The target is transcription elongation factor 1 homolog, a eukaryotic protein.

Target sequence: MGKRKSSRKPQGSKKREPLETQFTCLFCNHPKAVTCKIDTTARIGYLKCKVCGQEWSHDTDALSEPIDVYSLWIDACEEVNKEN

Starting nanobody (VHH), numbered sequentially along the chain: QVQLVESGGGLVQPGGSLRLSCAASGSIGRVLISGWYRQAPGKQRELVAHINLLGITNYADSVKGRFTISRDNAKNTVYLQMNSLKPEDTAVYYCNEQRDAPRPGGGGHYLVEPSWGQGTQVTVSS

Modelled complex:
Amino acid sequence: MGKRKSSRKPQGSKKREPLETQFTCLFCNHPKAVTCKIDTTARIGYLKCKVCGQEWSHDTDALSEPIDVYSLWIDACEEVNKEN
Amino acid sequence: QVQLVESGGGLVQPGGSLRLSCAASGSIGRVLISGWYRQAPGKQRELVAHINLLGITNYADSVKGRFTISRDNAKNTVYLQMNSLKPEDTAVYYCNEQRDAPRPGGGGHYLVEPSWGQGTQVTVSS
């Protein structure tokens, strides 16, 4: 199979980017202000904005990633916003 | 693939008004944040205004009280109403969108690469 040629360790290892864990806050609009973390043992995702102090949490599963916590938070904010 | 098209720029005297439009086509996912930025010759691009999917807005101090950002979801268009224009507002204005989308095959979301339009020139001169 020739579709992936990343058997060379130096190139693959040098560019192992972590998944994005910081995002723009929906309440203060500061970029990279929201940090999402997952406690894989407790299966809970946490979210906190370092600028305006928003905090939020939600259940996660074994395949969840920080962006998934962020997306769930956006869903929850959108639901509340419809009441305005 | 999302394409953004800015329009509404032009030449205007100090104190005048312009309304910029940014129409988006080919929508994948949902728009989280729409924004207007500007770049004058020899300067860095700077934020002018943001509006997010909750309707929350932010403005640069230099335009606060004079510019208003708004979004028409039915037309998939974001606007910038610019009043009381000054010569220092002269710049190319760009719109930008940040979106998320479901992953193919399920299991969550990903951030779509930010989109930029081609820009529209605003010139404020007597």

Every structure and every effect on binding described here is predicted by computation rather than measured.

Carrying Arg30Leu + Leu32Phe, the modelled complex of the first round appears less stable than that of the starting design, our initial incumbent. Both positions lie in the binder's CDR1. Arg30 forms salt bridges with Asp75 and Glu78 on a target helix, and it joins Leu32 in resting against the target's Ile74. The variant has no reliable pose, so its contacts cannot be read. Leucine cannot pair with acids, and phenylalanine may crowd Ile74, but either edit could be responsible. The starting design stays.

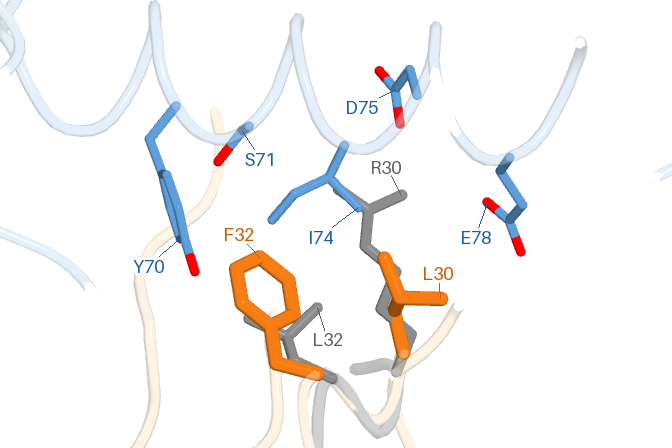
Arg30Leu + Leu32Phe, overlaid on the earlier pose near the target's Ile74, Asp75 and Glu78, with old side chains in gray, new ones in orange and target residues in blue. In every panel, a dashed line is a polar contact in that particular model; the text goes by what most predictions agree on, which may be fewer bonds.

In the second round, Leu111Asp looks like a step backward in predicted binding. The binder's Leu111, in CDR3, lies against the target's Phe23 and Ile67, a hydrophobic patch where a loop meets a helix. With aspartate, the model cannot place the binder with confidence. A short, charged side chain probably covers that patch poorly and is costly to strip of water. Leu111 is kept.

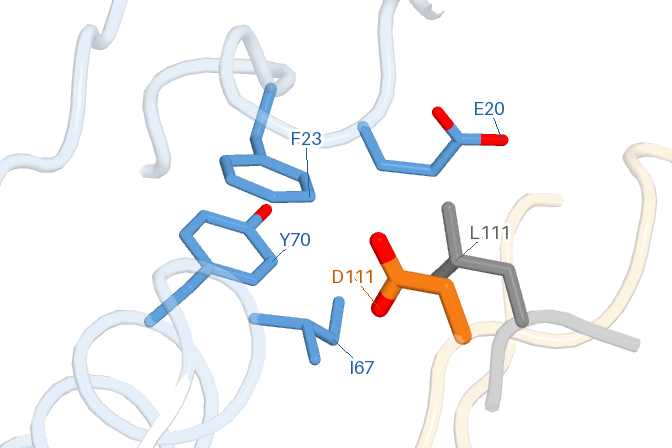
Leu111Asp, shown with the target's Glu20, Phe23, Ile67 and Tyr70.

Per the model, binding moves upward after the third round's edit, Gly107Arg. The glycine, in CDR3, only grazes the target's Asp68. Arginine reaches a target loop, forming a salt bridge with Asp61 and lying along Leu63. It seems to suit the spot because its aliphatic stem can cover a hydrophobic residue while its charged tip meets an acid. This variant becomes the incumbent.

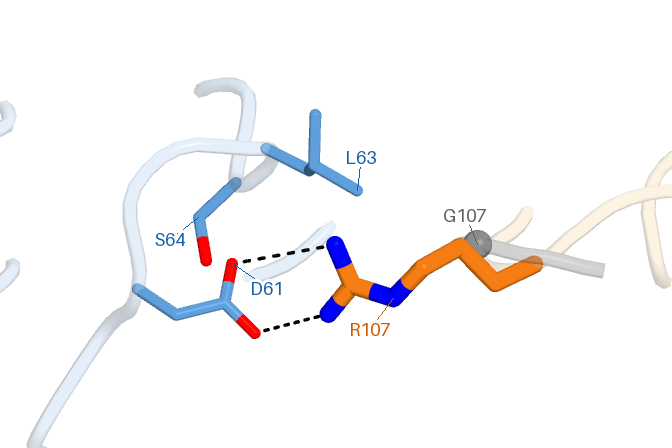
Gly107Arg, shown with the target's Asp61, Leu63 and Ser64.

Adding Leu53Thr + Gln98Glu in the fourth round is expected to leave binding about the same. In CDR2, Leu53 touches the target's Leu26, Ile74 and Glu78. The smaller threonine gives up Ile74, keeps the others and adds a hydrogen bond to Glu78. In CDR3, Gln98 has no consistent partner, whereas glutamate hydrogen-bonds to the target's Thr24. The new polar contacts may offset the lost hydrophobic one, or each edit may simply matter little. Neither is carried forward.

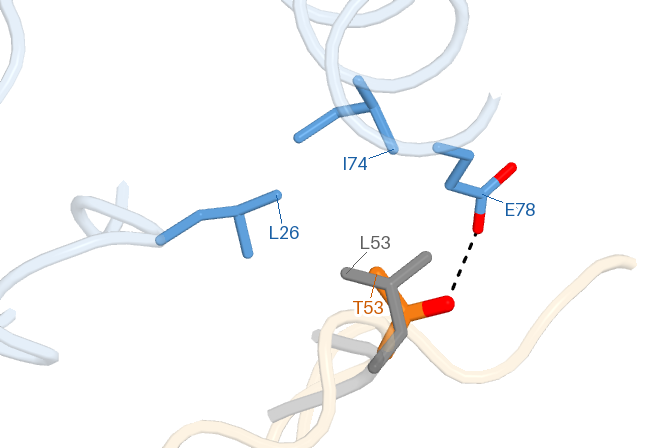
Leu53Thr, shown with the target's Leu26, Ile74 and Glu78.

His50Leu + His109Glu, applied in the fifth round, yields a binder predicted to be far tighter than the incumbent. In CDR2, His50 only brushes the target's Asn29, while leucine settles against it, and the binder's nearby Asn52 now leans on Asn29 as well. In CDR3, Glu109 stays against the target's Ser71 but lacks the backbone hydrogen bond that His109 makes to Asp68. The binder's Asp100 also loses its hydrogen bond to Ser71. A closer fit around Asn29 may help, but these contacts hardly explain so large a gain, and neither edit can be credited alone. Both enter the incumbent.

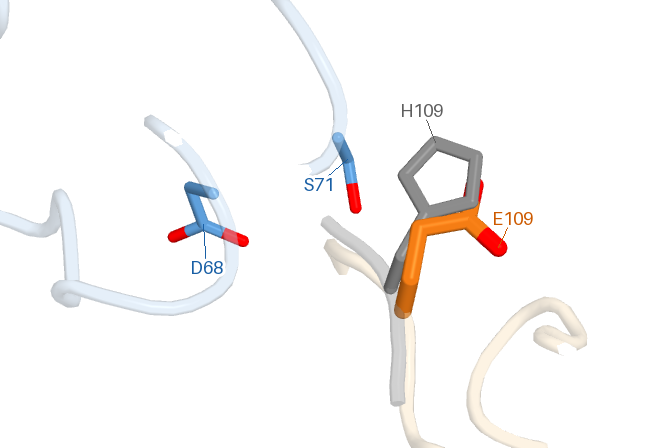
His109Glu, shown with the target's Asp68 and Ser71.

With Leu50Ala + Tyr110Leu in the sixth round, the computed complex appears less stable than the incumbent's. Alanine at the binder's position 50 scarcely reaches the target's Asn29, which leucine covers. At position 110, in CDR3, tyrosine and leucine alike are only at the fringe of the target's Ile67. The visible loss is at position 50, although the tyrosine could also be supporting the shape of its own loop. The incumbent stands.

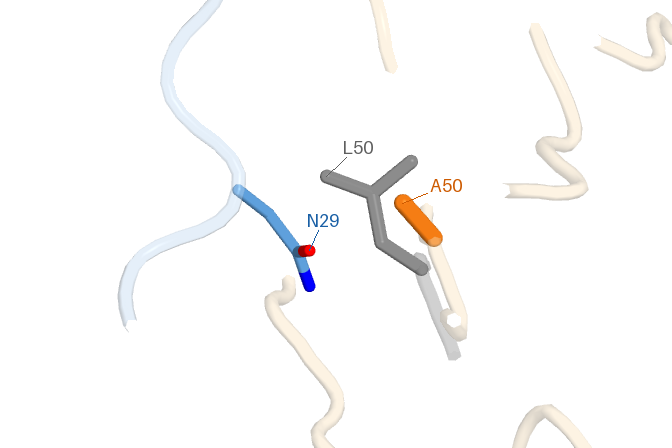
Leu50Ala, shown with the target's Asn29.

The Leu111Arg mutant of the seventh round looks like a setback for predicted affinity. Arginine keeps the leucine's contact with the target's Phe23 and gains a salt bridge to Glu20, but it lets go of Ile67. The ion pair apparently does not repay the poorer fit to the hydrophobic patch. With charges of both signs now tried here, leucine remains.

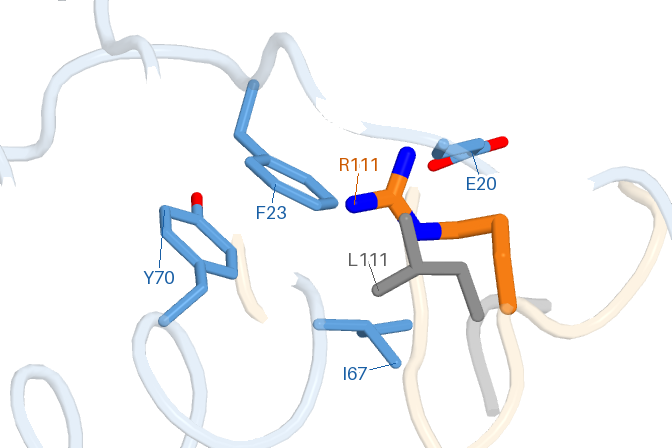
Leu111Arg, shown with the target's Glu20, Phe23, Ile67 and Tyr70.

Modelled binding drops sharply after Asn52Arg in the eighth round. The binder's Asn52, in CDR2, nestles against Leu26 and Asn29 in a target loop, hydrogen-bonding to the backbone of Leu26 and to Asn29. No trustworthy pose emerges with arginine. The likely reason is that a short amide fits this close space and presents its donor and acceptor at the right distance, which a much longer side chain cannot do. The edit is dropped.

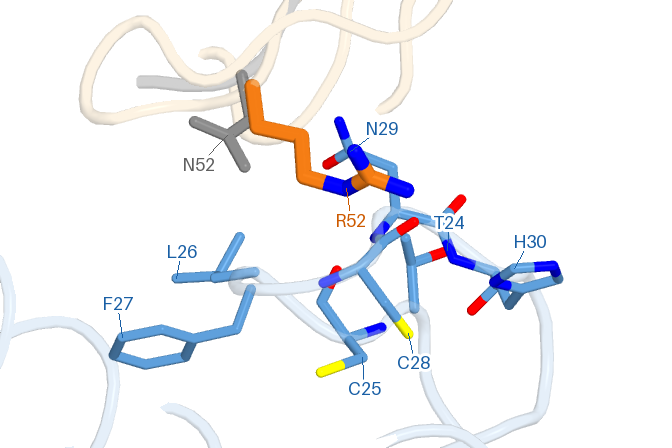
Asn52Arg, overlaid on the earlier pose beside the target's loop from Thr24 to His30, including Leu26 and Asn29.

Adding Ile33Met + Arg107His in the ninth round should, by prediction, make binding much weaker. In CDR1, methionine preserves Ile33's contact with the target's Asn29 and extends to Thr24. In CDR3, histidine still meets the target's Leu63, but the salt bridge to Asp61 is gone, as one might expect of a shorter, mostly uncharged side chain. That loss fits the lesson of the third round, though a cost from the methionine cannot be excluded. The incumbent keeps Ile33 and Arg107.

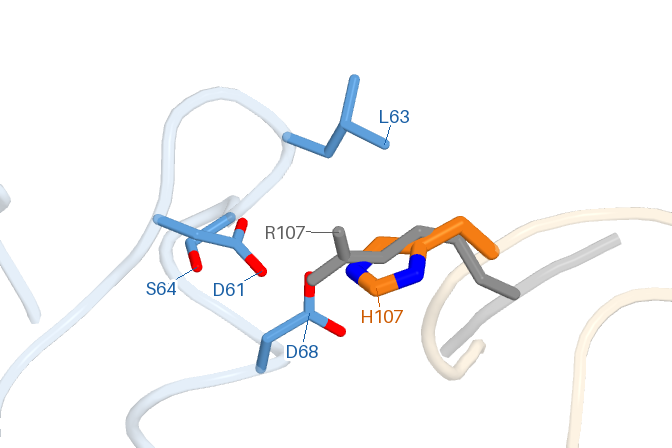
Arg107His, shown with the target's Asp61, Leu63, Ser64 and Asp68.

Asn58Glu, in the tenth round, yields a looser binder in the model. Asn58, in CDR2, both touches the target's Asn29 and hydrogen-bonds to it. Glutamate stays in contact without the bond, and the binder's Asn52 no longer presses against Asn29. In CDR3, hydrogen bonds return from Asp100 to the target's Ser71 and from the Glu109 backbone to Asp68, yet they do not rescue the variant. The fit around Asn29 seems to favor a neutral amide, which can donate a hydrogen bond where a carboxylate cannot. Asn58 stays.

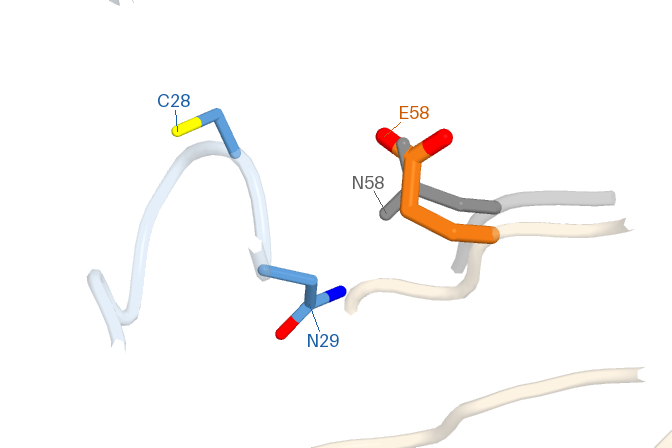
Asn58Glu, shown with the target's Cys28 and Asn29.

Carrying Leu111Tyr in the eleventh round, the complex is computed to be less stable than the incumbent's. Tyrosine retains the leucine's contacts with the target's Phe23 and Ile67, adds contact with Tyr70, and hydrogen-bonds to both Tyr70 and the backbone of Thr24. These richer contacts do not explain the decline. Perhaps the ring is strained or its hydroxyl is costly to bury. Leucine, which is retained, is compact and wholly nonpolar in a way that none of its replacements is.

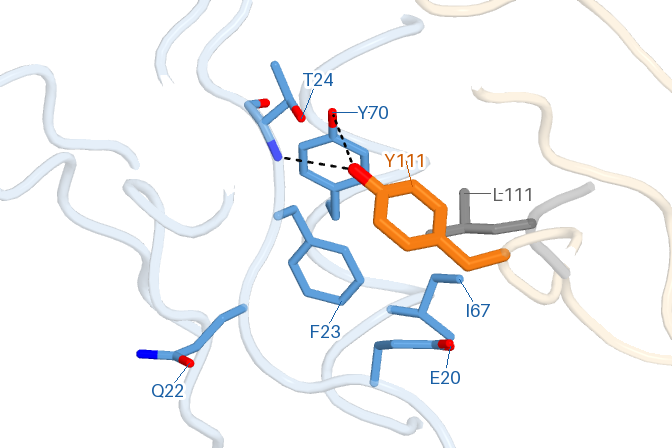
Leu111Tyr, shown with the target's Phe23, Thr24, Ile67 and Tyr70.

In the twelfth round, Leu54Trp looks like a loss for predicted binding. Leu54, in CDR2, sits against Cys77 and Asn81 on a target helix. Tryptophan keeps Cys77, leaves Asn81, spreads onto Leu26 and Phe27, and hydrogen-bonds to Glu78. Meanwhile the binder's Arg30 loses its salt bridge to that same Glu78, while the hydrogen bonds from Asp100 to Ser71 and from the Glu109 backbone to Asp68 reappear. The bulky ring may be winning its contacts at the expense of a more valuable ion pair. The incumbent is unchanged.

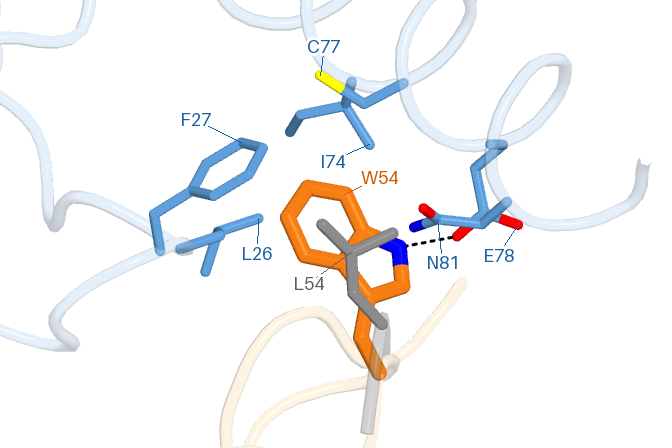
Leu54Trp, shown with the target's Leu26, Phe27, Cys77, Glu78 and Asn81.

Per the model, binding falls steeply after Leu50His + Arg107Gly, which restores two starting residues in the thirteenth round. Histidine here still lies against the target's Asn29, as leucine does. Glycine has no lasting contact, forfeiting arginine's salt bridge to the target's Asp61 and its cover of Leu63. The third round shows that arginine helps on its own, so its removal plausibly accounts for part of the fall. The share due to position 50 remains unknown, and neither reversion is kept.

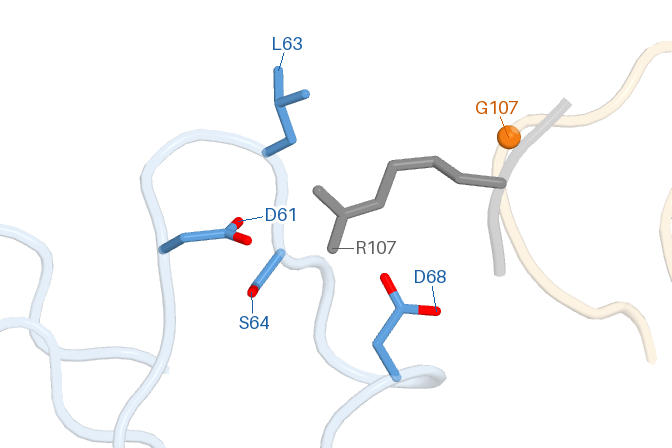
Arg107Gly, shown with the target's Asp61, Leu63, Ser64 and Asp68.

Adding Arg30Val + Asn52Tyr in the fourteenth round is expected to weaken binding greatly. Valine cannot reproduce Arg30's salt bridges to the target's Asp75 and Glu78, and tyrosine puts a large ring where Asn52 hydrogen-bonds to the Leu26 backbone and Asn29. The variant's placement is too uncertain to show new contacts. The result agrees with the eighth round, where a large residue at position 52 is damaging by itself, but it does not isolate the worth of Arg30. Both original residues stay.

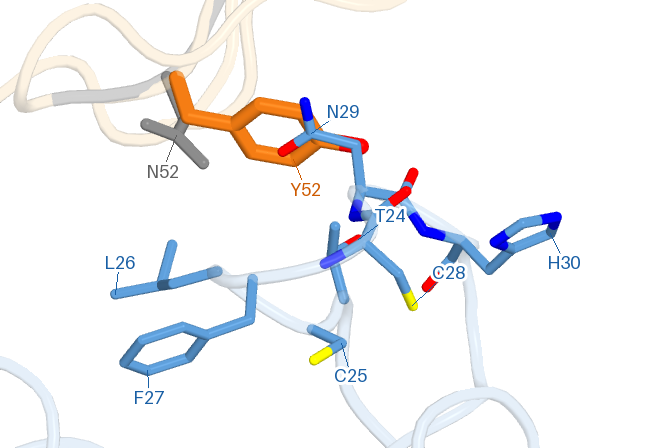
Asn52Tyr, overlaid on the earlier pose beside the target's loop from Thr24 to His30, including Leu26 and Asn29.

Leu53Arg, applied in the fifteenth round, yields a binder predicted to be far looser. The binder's Leu53 fits against the target's Leu26 and Glu78. Although arginine could in principle pair with that glutamate, the model finds no dependable arrangement for the complex. Since the smaller threonine is tolerated alongside Gln98Glu, the trouble is probably length or charge rather than polarity as such, especially with the binder's Arg30 already engaging Glu78. Leu53 is retained.

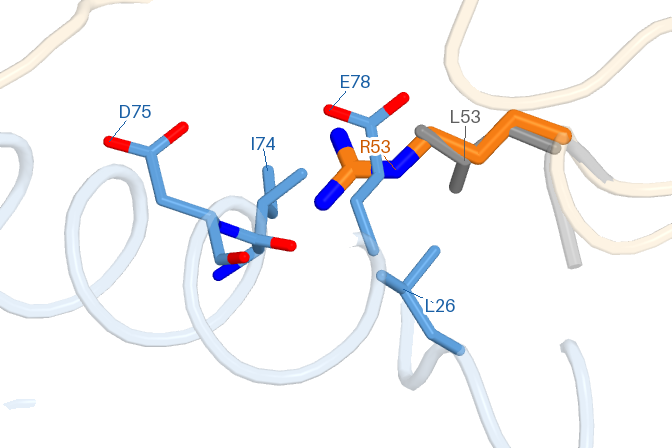
Leu53Arg, overlaid on the earlier pose near the target's Leu26, Ile74, Asp75 and Glu78.

With Asp100Ile in the sixteenth round, the modelled complex appears more stable than the incumbent's. Asp100, in CDR3, makes only glancing contact with the target's Ser71 and Ile74, whereas isoleucine sits firmly against Ile74. Around it, the binder's Leu32 gains contact with the target's Tyr70, Glu109 trades simple contact with Ser71 for a hydrogen bond, and Arg30 comes away from Ile74. Replacing a poorly engaged charge with a hydrocarbon side chain probably suits this nonpolar part of the helix. The edit is adopted.

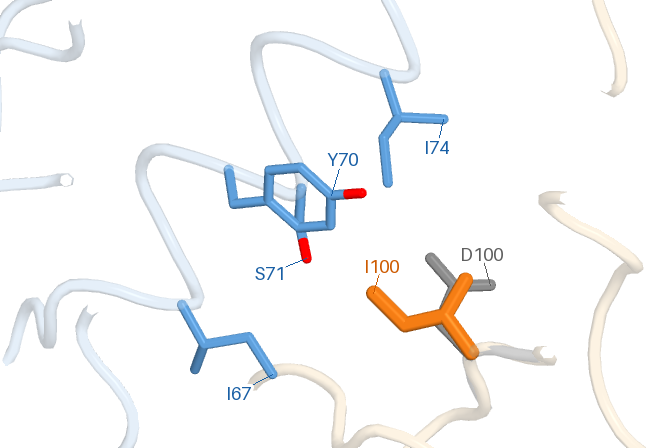
Asp100Ile, shown with the target's Ile67, Tyr70, Ser71 and Ile74.

The best design overall therefore carries His50Leu + Asp100Ile + Gly107Arg + His109Glu. It is predicted to bind far better than the starting nanobody, and its interface is modelled with confidence.

Final sequence: QVQLVESGGGLVQPGGSLRLSCAASGSIGRVLISGWYRQAPGKQRELVALINLLGITNYADSVKGRFTISRDNAKNTVYLQMNSLKPEDTAVYYCNEQRIAPRPGGRGEYLVEPSWGQGTQVTVSS

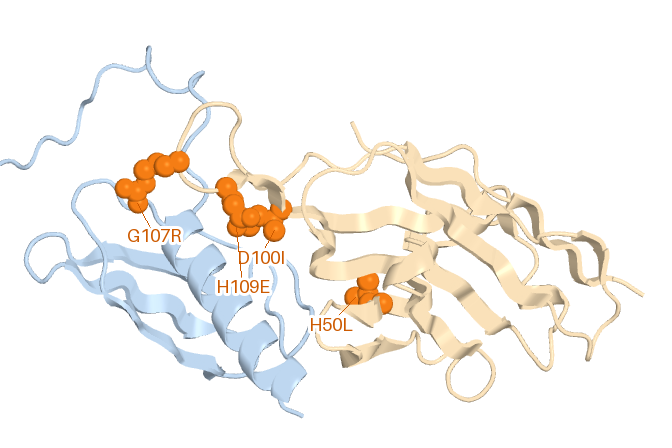
The whole final complex, with the target in pale blue, the binder in pale orange and the side chains that differ from the start as orange spheres.

The predictions favor a binder that covers this target's hydrophobic patches with medium-sized aliphatic side chains. Binder Leu32 and Ile100 serve the helix face around Tyr70 and Ile74, Leu111 covers Phe23, and Leu53 and Leu54 span from Leu26 to Cys77, Glu78 and Asn81. At the target loop from Leu26 to Asn29, the preference is for short, neutral amides at binder positions 52 and 58, with Ile33 and Ile56 alongside. Leu50 and Glu109 are best kept together, since their benefit is seen as a pair.

The target's acids are best met by arginines that can reach them: binder Arg107 for Asp61 and Asp68, Arg30 for Asp75 and Glu78, and Arg103 for Glu65. Only Arg107 has the support of an isolated edit, and Arg103 is never varied. The predictions argue against large residues at binder position 52, arginine at 53, tryptophan at 54, glutamate at 58, and a charge or tyrosine at 111. They also caution against choosing an edit just for a new hydrogen bond or salt bridge, since several variants gain one and still fall behind.